# Mutating an antibody Fv against a DUF190 domain

The target was a DUF190 domain-containing protein from Cyanophyceae.

Target sequence: MIWQQLTIYIGESDRWHHQPLYTALIELARKQGLPGATATRAIAGFGKHSTIHTTHLLELSSDLPVVVTIIDRGEAISQFLPLVREMVKDGLVTLHTVEVLHHAPTS

Starting Fv (H: heavy, L: light, each numbered sequentially): VH: QVQLQQSGAELMKPGASVKISCKATGYTLLLKGIEWVKQRPGHGLEWIGEITILVGIVHYNEKFKGKATFTADKSSNTAYMQLSSLTSEDSAVYYCARSNDSEPDTFAYWGQGTSVTVSS VL: DIKMTQSPSSMYASLGERVTITCKASQDISKWLNWFQQKPGKSPKTLIYRADKLEDGVPSRFSGSGSGQDYSLTISSLEYEDMGIYYCLQLYSSPPTFGSGTKLEIK

In silico complex, binder last:
């Protein structure tokens, strides 16, 4: 059984329907029964438009990178990926194999 | 070509429930939703919420939680809205709407509307 | 919720006149605004999406403009079939909210 990490690189100001894209991705993962999803806000970064984004300007709510991470079995990731592709137009999506050393039972 | 066909007018008693249907054609995207909108005479338009027919994801306007419940039947491409505990304030025309495939949130297609009248 | 203040509430105009209807949002909505037309007894019809993009099949005499909190719908030369009620809708933040409408009547 292969476990995979799906990693989604997007902007904090990216949107899906009337909400932030990272929020929408987490909500979708929950509704699809995935065991978890985590959004991590970057301190700095740049993307598609080569504009550097950072918080060192007194937290001026710039469009910081956000990374959404989902770890599950390869079959579950494969079923989820088509939904991610509809939502993420300008972001980077990567996939790699992980070795899960411990996981708690889900209800 | 996308078309939205709604169920017919309903005359209801206070306290009853009503279920409105919206049959859609032409779905090709997993996350394209059906939007529900309320129009009362003199009160303009209010967004009730949305449902994706193919995956069953719902979002409600907080104002309508407990009043409206969305379901869908993907085999018939039909979305449903149930209104519970009807009062005269629920008397309105209810529309379903859908955005086109290429752009989000266009509301390009509208059903013909379903009139719900709650006798006082 | 984002409040949409639409003006005027009603107006009379002559055929061939230039007509402008405005909406002001209670916060920056980043051009996530649609304009709709509703004729008596009919469903709403989308004219403009994303503040300034013309929906397919809508006559080119209709145009939208604006940014931030302030948005306008313009009819460059009023025609008889343009009579009806016009609404704006913000789609930046949930819940989406409509303006109160502008009734356009032809003298």
């Amino acid at each position: 059984m292969i476990w995979q990490q799906l990693t989604i690189y997007i902007g904090e100001s990216d949107r899906w329907h009337h909400q932030p894209l990272y929020t929408a991705l987490i909500e979708l993962a929950r509704k699809q029964g995935l065991p978890g999803a985590t959004a991590t806000r970057a301190i700095a970064g740049f993307g598609k438009h080569s504009t550097i984004h950072t918080t060192h300007l007194l937290e001026l709510s710039s469009d910081l990178p956000v990374v959404v991470t989902i770890i599950d079995r390869g079959e579950a990731i494969s079923q989820f990926l088509p939904l991610v592709r509809e939502m993420v137009k300008d972001g980077l999506v990567t996939l790699h194999t992980v070795e899960v050393l411990h996981h708690a039972p889900t209800s | 070509q996308v078309q939205l066909q709604q169920s017919g007018a309903e005359l209801m008693k206070p306290g009853a429930s009503v279920k409105i249907s919206c049959k859609a054609t032409g779905y090709t995207l997993l996350l394209k939703g059906i939007e529900w909108v309320k129009q009362r005479p003199g009160h303009g338009l209010e967004w009730i919420g949305e449902i994706t027919i193919l995956v069953g994801i719902v979002h409600y306007n907080e104002k309508f939680k407990g009043k409206a419940t969305f379901t869908a039947d993907k085999s018939s491409n039909t979305a449903y809205m149930q209104l519970s505990s009807l009062t005269s304030e629920d008397s309105a025309v209810y529309y379903c709407a859908r955005s086109n495939d290429s752009e989000p949130d266009t509301f390009a297609y509208w059903g013909q509307g379903t009139s719900v009248t709650v006798s006082s | 919720d984002i409040k949409m203040t639409q003006s005027p509430s009603s107006m009379y105009a002559s055929l061939g006149e230039r007509v402008t209807i405005t909406c002001k949002a209670s916060q920056d909505i980043s051009k996530w605004l649609n304009w709709f037309q509703q004729k008596p007894g009919k469903s709403p019809k989308t004219l403009i999406y994303r503040a300034d993009k013309l929906e397919d099949g809508v006559p080119s005499r209709f145009s939208g403009s604006g940014s931030g909190q302030d948005y306008s719908l313009t009819i460059s030369s009023l025609e008889y079939e343009d009579m009806g009620i016009y609404y704006c809708l913000q789609l930046y933040s949930s819940p989406p909210t409509f303006g109160s409408g502008t009734k356009l009547e032809i003298k």

All structures and changes in binding reported here were predicted, not measured.

## Trial 1: H:Thr52Ile + L:Ser93Asn

H:Thr52, in CDR-H2, had no steady contact, and L:Ser93, in CDR-L3, only grazed target Arg15 and His18. Predicted binding improved over the starting design, and the pair became the running best. H:Ile52 packed against target Trp16 and His17, while L:Asn93 hydrogen-bonded to Arg15. A greasier side chain beside the rings and a longer polar one beside the arginine could both have helped.

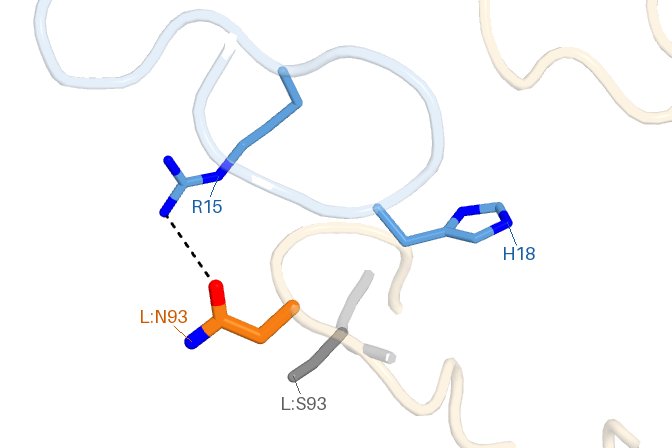
L:Ser93Asn near target Arg15 and His18, with the old side chain gray, the new one orange and target residues blue. Dashes in these pictures mark polar contacts in a single prediction; a bond that most other predictions lack is treated as absent in the text.

## Trial 2: H:Asp105Thr + L:Asn93Thr

H:Asp105, in CDR-H3, hydrogen-bonded to target His18, and L:Asn93 to Arg15. The predicted outcome was a loss of affinity. H:Thr105 merely rested against His17 and His18, and L:Thr93 skimmed His18. Threonine was probably too short to preserve either bond.

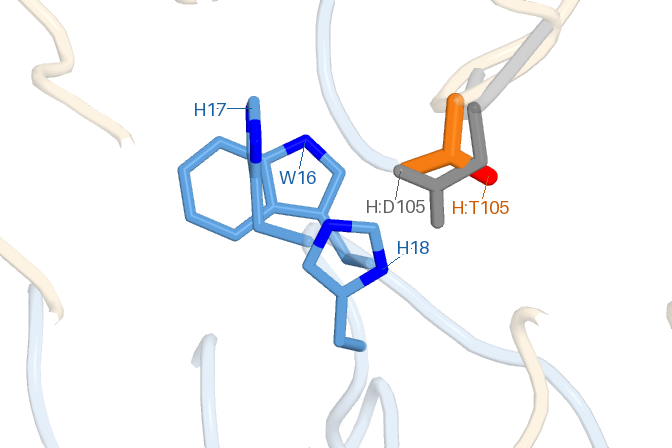
H:Asp105Thr with target Trp16, His17 and His18.

## Trial 3: H:Leu31Phe + H:Glu35Gln

In CDR-H1, H:Leu31 packed against target Trp16, Leu83 and Glu86, with a backbone bond to His17, while H:Glu35 hydrogen-bonded to His18. The substitutions reduced predicted affinity. H:Phe31 lost Trp16 and His17, and H:Gln35 lost the His18 bond, suggesting that this histidine favored a carboxylate partner.

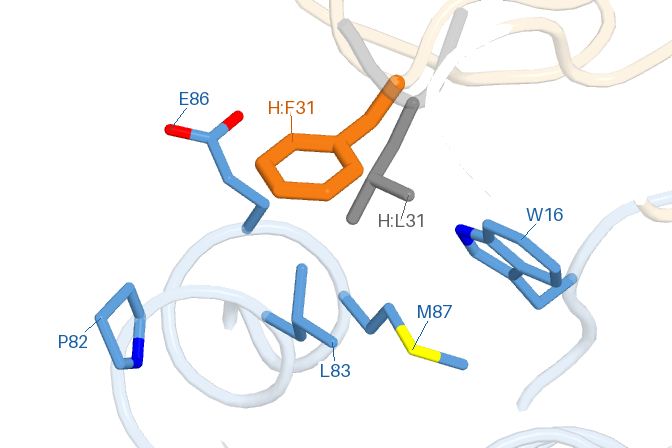
H:Leu31Phe with target Trp16, Leu83, Glu86 and Met87.

## Trial 4: H:Glu35Asp + L:Trp32Tyr

H:Glu35 bonded to target His18. L:Trp32, in CDR-L1, bonded to the Ser13 backbone and lay against Asp14 and Arg15. Modelling placed the pair above the running best, and both were kept. H:Asp35 retained the His18 bond, L:Tyr32 engaged Arg15 through packing and a bond to its backbone, and H:Leu30 gained contact with Pro82 and Leu83. The smaller side chains may have let the Fv seat more closely.

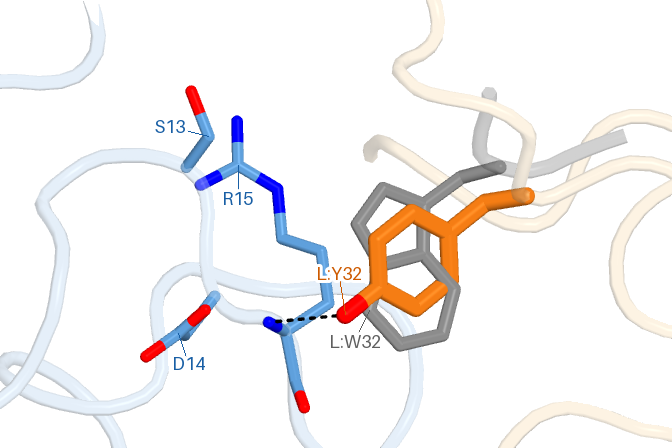
L:Trp32Tyr with target Ser13, Asp14 and Arg15.

## Trial 5: H:Leu31Ser + L:Leu91Gly

H:Leu31 now sat among target Trp16, Leu28, Leu83 and Met87, its backbone bonded to Glu86; L:Leu91 brushed His18. Predicted binding showed a loss relative to the running best. H:Ser31 left the hydrophobic patch, as did H:Leu30. New bonds, including L:Gly91 to His18 and a salt bridge from H:Lys32 to Glu86, apparently could not replace that burial.

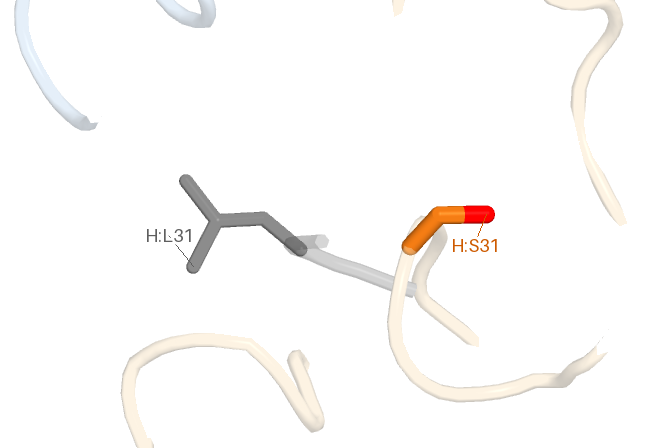
H:Leu31Ser, with the old binder laid onto the new pose and no target residue near enough to draw.

## Trial 6: H:Val55Ala + H:Ile57Gln + L:Pro96Thr

H:Val55 touched target Leu28, H:Ile57 lay across Glu27, Leu28 and Lys31, and L:Pro96 met His18. The prediction was essentially no change in affinity, and the running best stood. H:Ala55 made only glancing contact, H:Gln57 kept Lys31, and L:Thr96 still met His18. A new bond from L:Ser94 to the His18 backbone may have offset the thinner packing.

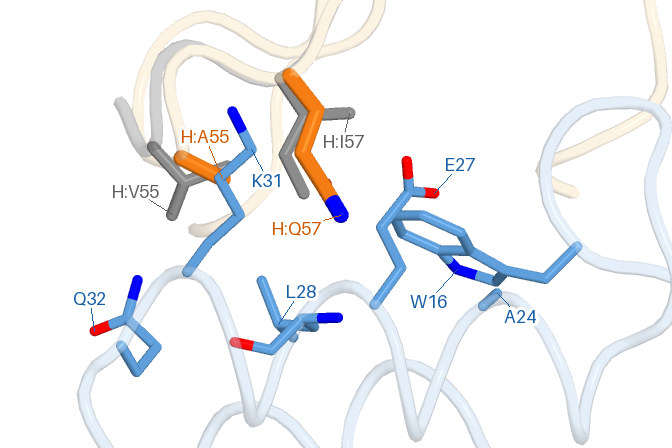
H:Ile57Gln and H:Val55Ala with target Glu27, Leu28, Lys31 and their neighbors.

## Trial 7: H:Leu30Lys + H:Ile57Tyr + L:Leu91Thr

H:Leu30 covered target Pro82, Leu83 and Glu86, with a backbone bond to Glu86. H:Ile57 spanned Glu27, Leu28 and Lys31, and L:Leu91 grazed His18. The substitutions lowered predicted affinity. H:Tyr57 lost Glu27, L:Thr91 remained marginal, and H:Lys30 scarcely reached Glu86 despite its opposite charge. Lost hydrophobic packing was a likely cost.

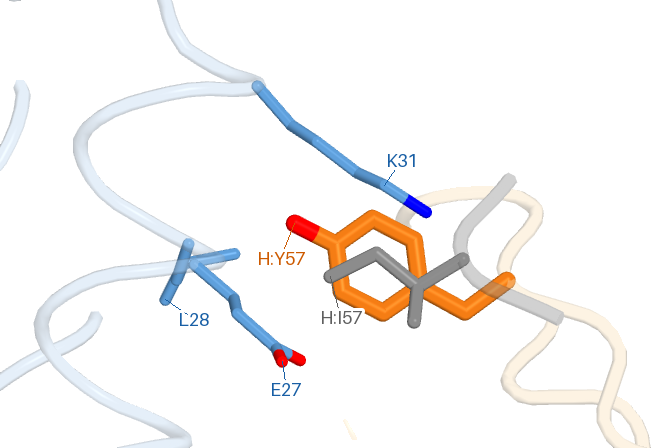
H:Ile57Tyr with target Glu27, Leu28 and Lys31.

## Trial 8: H:Leu31Met + H:Ser102Arg + L:Tyr32Leu

H:Leu31 filled the hydrophobic patch, H:Ser102 skimmed target Lys89, and L:Tyr32 held Arg15. The variant was computed to fall far below the running best. H:Met31 lost Leu28 and Leu83, L:Leu32 lacked the hydroxyl to bond to the Arg15 backbone, and L:Tyr92 lost a bond to Arg15 too. H:Arg102 also put positive charge near Lys89, so several penalties may have combined.

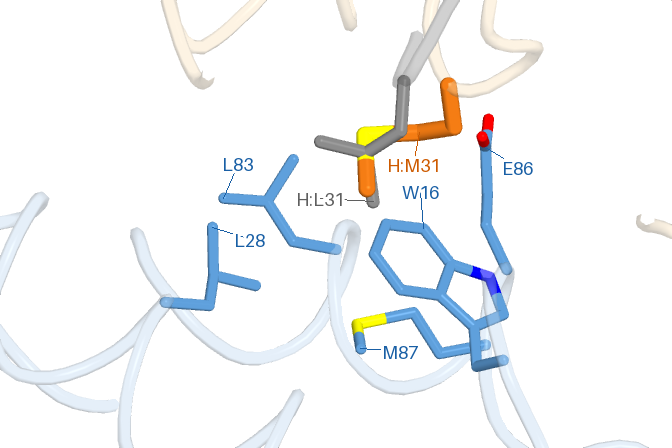
H:Leu31Met with target Trp16, Leu28, Leu83, Glu86 and Met87.

## Trial 9: H:Leu29Tyr + H:Asp105Ser + L:Tyr92His

H:Leu29 leaned on target Glu86, H:Asp105 touched His17 and bonded to the His18 backbone, and L:Tyr92 gripped Arg15 through packing, backbone and side chain. Predicted binding was weaker than for the running best. H:Tyr29 kept its contact, but H:Ser105 lost the His18 bond and L:His92 its backbone bond to Arg15, probably loosening the hold on this loop.

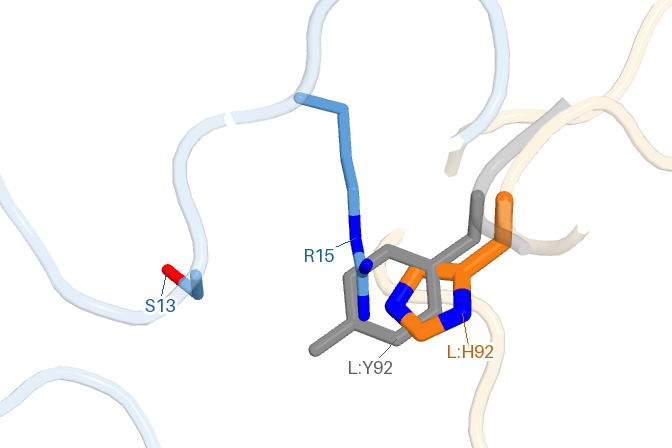
L:Tyr92His with target Ser13 and Arg15.

## Trial 10: H:Ser102Gly + H:Pro104Thr

H:Ser102 hardly reached target Lys89, while H:Pro104 packed against Trp16 and His17. No appreciable change in affinity was predicted, and neither mutation was kept. H:Gly102 stayed peripheral; H:Thr104 preserved the packing and bonded to the His17 backbone. Greater loop flexibility may have cancelled that bond's benefit.

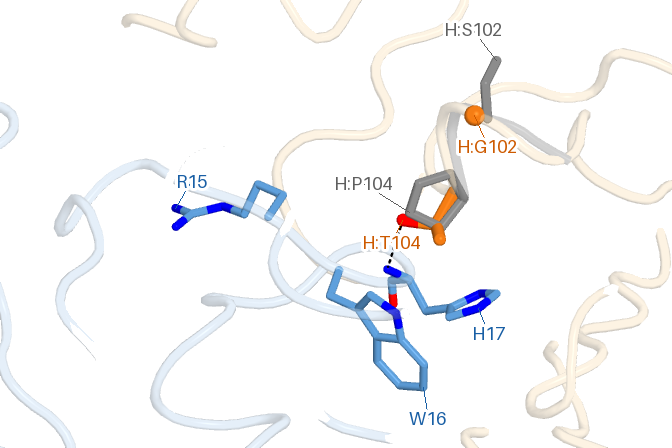
H:Pro104Thr and H:Ser102Gly with target Arg15, Trp16 and His17.

## Trial 11: L:Leu91Val + L:Ser94Asp

L:Leu91 brushed target His18, and L:Ser94 shared a backbone-to-backbone bond with it. The substitutions reduced expected affinity. L:Val91 stayed marginal and L:Asp94 added a bond to His18, but H:Ile57 lost Glu27 and Leu28, and H:His59 its Glu27 bond. The local gain may have come with a shift away from that helix.

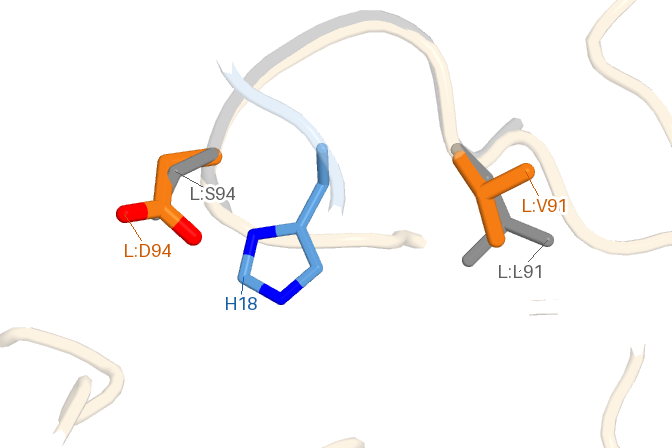
L:Ser94Asp and L:Leu91Val with target His18.

## Trial 12: H:Val55Pro + H:Phe107Leu + L:Pro96Arg

H:Val55 met target Leu28, H:Phe107 had no steady contact, and L:Pro96 lay against His18. Modelling put the variant far below the running best. No reliable complex emerged, so contacts could not explain the result. Arginine may have crowded His18, or the other mutations may have distorted their loops.

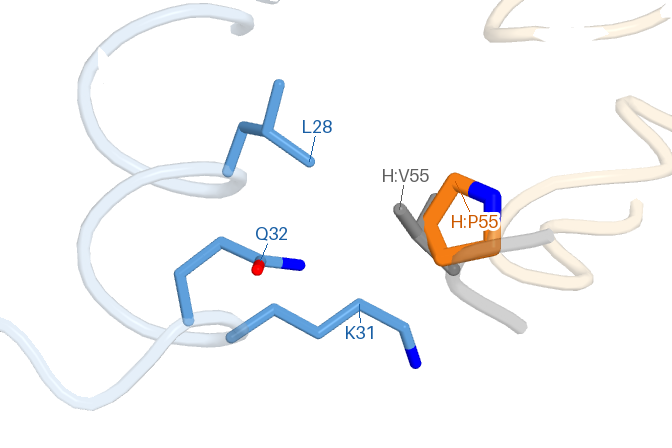
H:Val55Pro with target Leu28, Lys31 and Gln32.

## Trial 13: H:Leu29Phe + H:Gly33Ala

H:Leu29 rested on target Glu86, and H:Gly33 grazed His17. Predicted binding fell short of the running best. Both replacements kept those contacts, while H:Leu30 lost its Glu86 packing and H:Leu31 gained contacts with Glu86 and His17. CDR-H1 seemed to have shifted, but the contacts gave no clear cause for the loss.

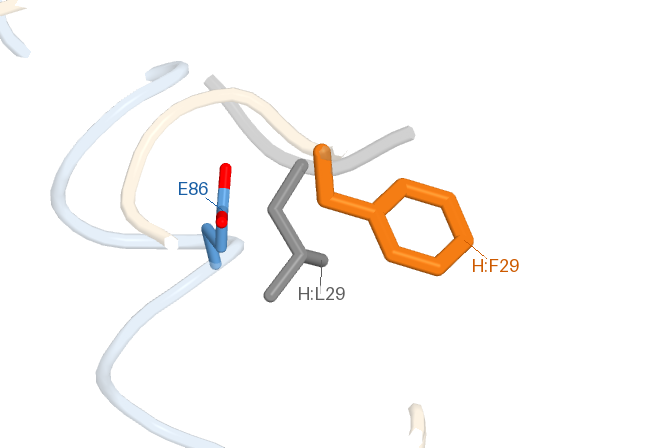
H:Leu29Phe with target Glu86.

## Trial 14: H:Leu29Asn + H:Asp35Tyr

H:Leu29 packed against target Glu86, and H:Asp35 hydrogen-bonded to His18. The predicted outcome was a large loss of affinity. H:Asn29 bonded to Glu86 and H:Tyr35 to His17, but the His18 bond vanished, along with the backbone bonds from H:Leu30 and H:Leu31 to Glu86. A bulky ring probably did not fit where the small carboxylate had.

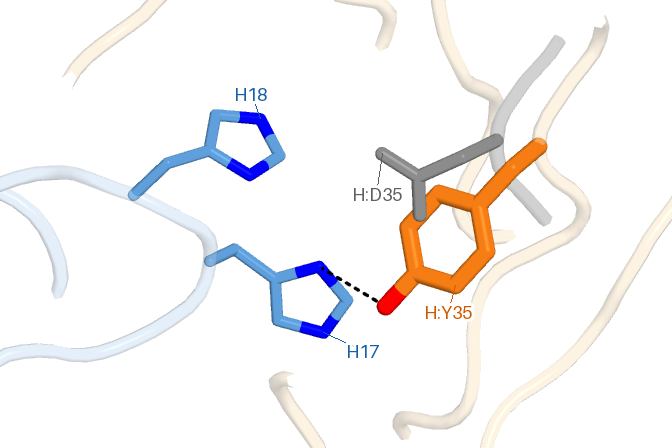
H:Asp35Tyr with target His17 and His18.

## Trial 15: H:Leu31Phe + L:Tyr32Val

H:Leu31 occupied the patch around target Leu83, and L:Tyr32 held Arg15. The substitutions weakened predicted affinity. H:Phe31 covered the patch but lost the backbone bond to Glu86, and H:Leu30 came off Pro82 and Leu83, perhaps crowded out. L:Val32, short and nonpolar, scarcely reached Arg15.

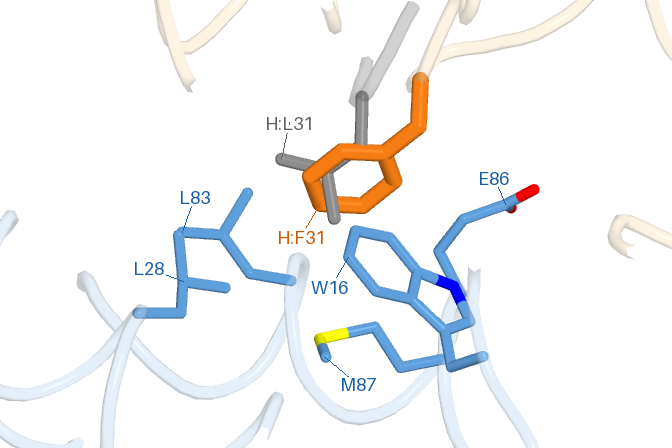
H:Leu31Phe with target Trp16, Leu28, Leu83, Glu86 and Met87.

## Trial 16: H:Leu31Ile + H:Gly33Ser + H:Ile52Phe

H:Leu31 filled the hydrophobic patch, H:Gly33 skimmed target His17, and H:Ile52 lay against Trp16 and His17. The variant was computed to be about level with the running best, which stayed. H:Ile31 kept its contacts apart from Leu28, H:Ser33 remained marginal, and H:Phe52 met the same rings, although H:Glu50 lost His17. Preserved hydrophobic character probably made the changes tolerable.

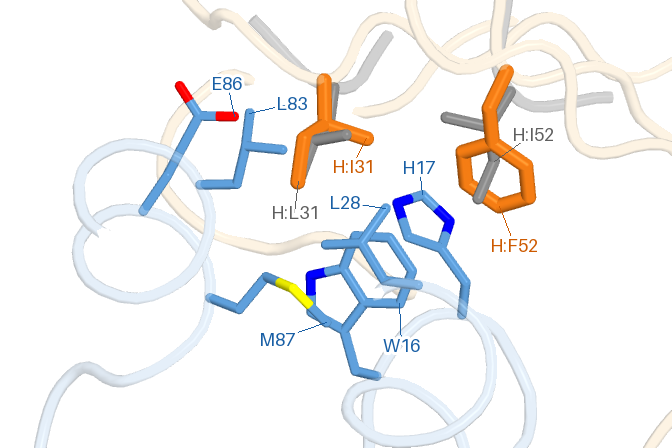
H:Leu31Ile and H:Ile52Phe with target Trp16, His17, Leu83 and their neighbors.

## Trial 17: H:Leu30Ser + L:Ser30Asp + L:Leu91Phe

H:Leu30 covered target Pro82, Leu83 and Glu86, while L:Ser30 grazed Ser13 and L:Leu91 grazed His18. Predicted binding declined relative to the running best. The light-chain replacements stayed marginal, and H:Ser30 gave up both the packing and the backbone bond to Glu86. As with lysine, a polar residue seemed ill suited here.

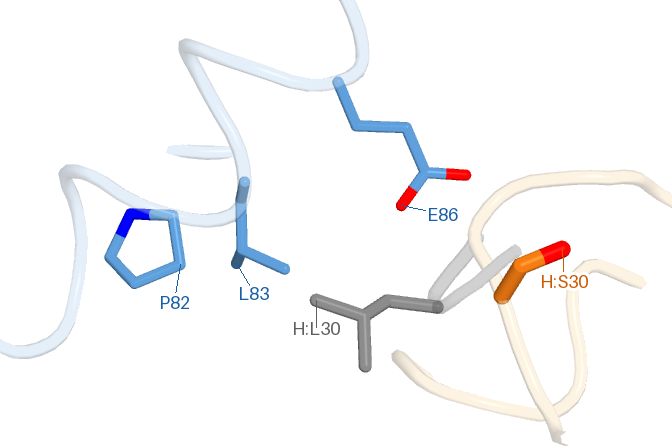
H:Leu30Ser with target Pro82, Leu83 and Glu86.

## Trial 18: H:Val58Ile + H:Asp105Asn + L:Ser94Leu

H:Val58 had no steady contact, H:Asp105 touched target His17 and bonded to the His18 backbone, and L:Ser94 paired with His18 backbone to backbone. A gain of affinity was predicted, and all three were kept. H:Ile58 still made no steady contact. H:Asn105 packed against Arg15 and bonded to the Arg15 and His17 backbones, plausibly because an amide can donate as well as accept hydrogen bonds. L:Leu94 kept its backbone bond and added packing against His18 and Gln19.

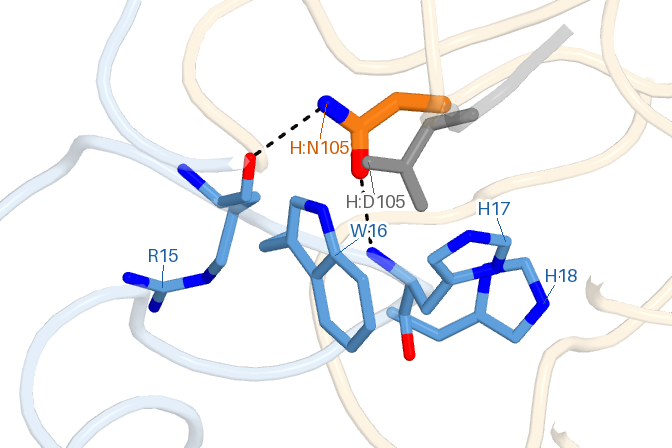
H:Asp105Asn with target Arg15, Trp16, His17 and His18.

## The resulting design and what the target favored

The best design carried H:Glu35Asp + H:Thr52Ile + H:Val58Ile + H:Asp105Asn + L:Trp32Tyr + L:Ser93Asn + L:Ser94Leu. It was predicted to bind far better than the start, with a confidently modelled interface.

Final sequence: VH: QVQLQQSGAELMKPGASVKISCKATGYTLLLKGIDWVKQRPGHGLEWIGEIIILVGIIHYNEKFKGKATFTADKSSNTAYMQLSSLTSEDSAVYYCARSNDSEPNTFAYWGQGTSVTVSS VL: DIKMTQSPSSMYASLGERVTITCKASQDISKYLNWFQQKPGKSPKTLIYRADKLEDGVPSRFSGSGSGQDYSLTISSLEYEDMGIYYCLQLYNLPPTFGSGTKLEIK

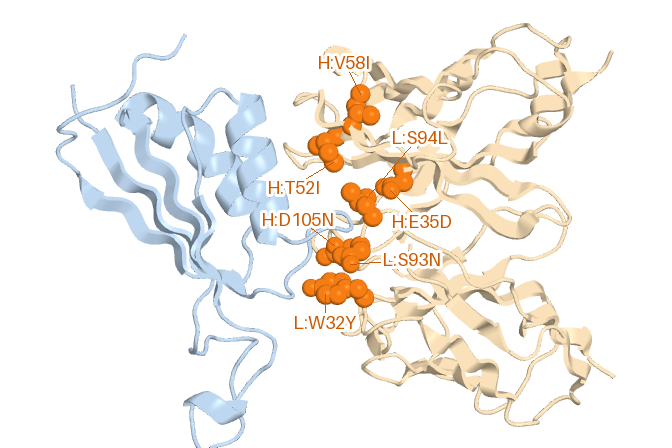
The final complex, with the target pale blue, the binder pale orange and side chains that differ from the start as orange spheres.

Since mutations always came in groups, preferences at single positions remained inferences. The predictions favored a close hold on the target loop from Arg15 to Gln19. Arg15 was best served by tyrosines at L:32 and L:92 and asparagines at L:93 and H:105, which together supplied packing and hydrogen bonds. Trp16 and His17 suited a hydrophobic residue at H:52. His18 favored a short carboxylate at H:35, with nonpolar support from L:Leu91, L:Leu94, L:Pro96 and H:Phe107.

On the helices, the predictions favored leucine at H:30 and leucine or isoleucine at H:31, covering the patch around Leu83 while their backbones bonded to Glu86. H:Leu29 flanked this site, and H:Ile57 and H:His59 met the Glu27 helix.

The predictions argued against polar residues at H:30 or H:31, aliphatic ones at L:32, serine or threonine at H:105, and bulk at H:35. Every variant that replaced H:Leu29 or L:Leu91 also fared worse. A new hydrogen bond or salt bridge did not pay when established packing was lost.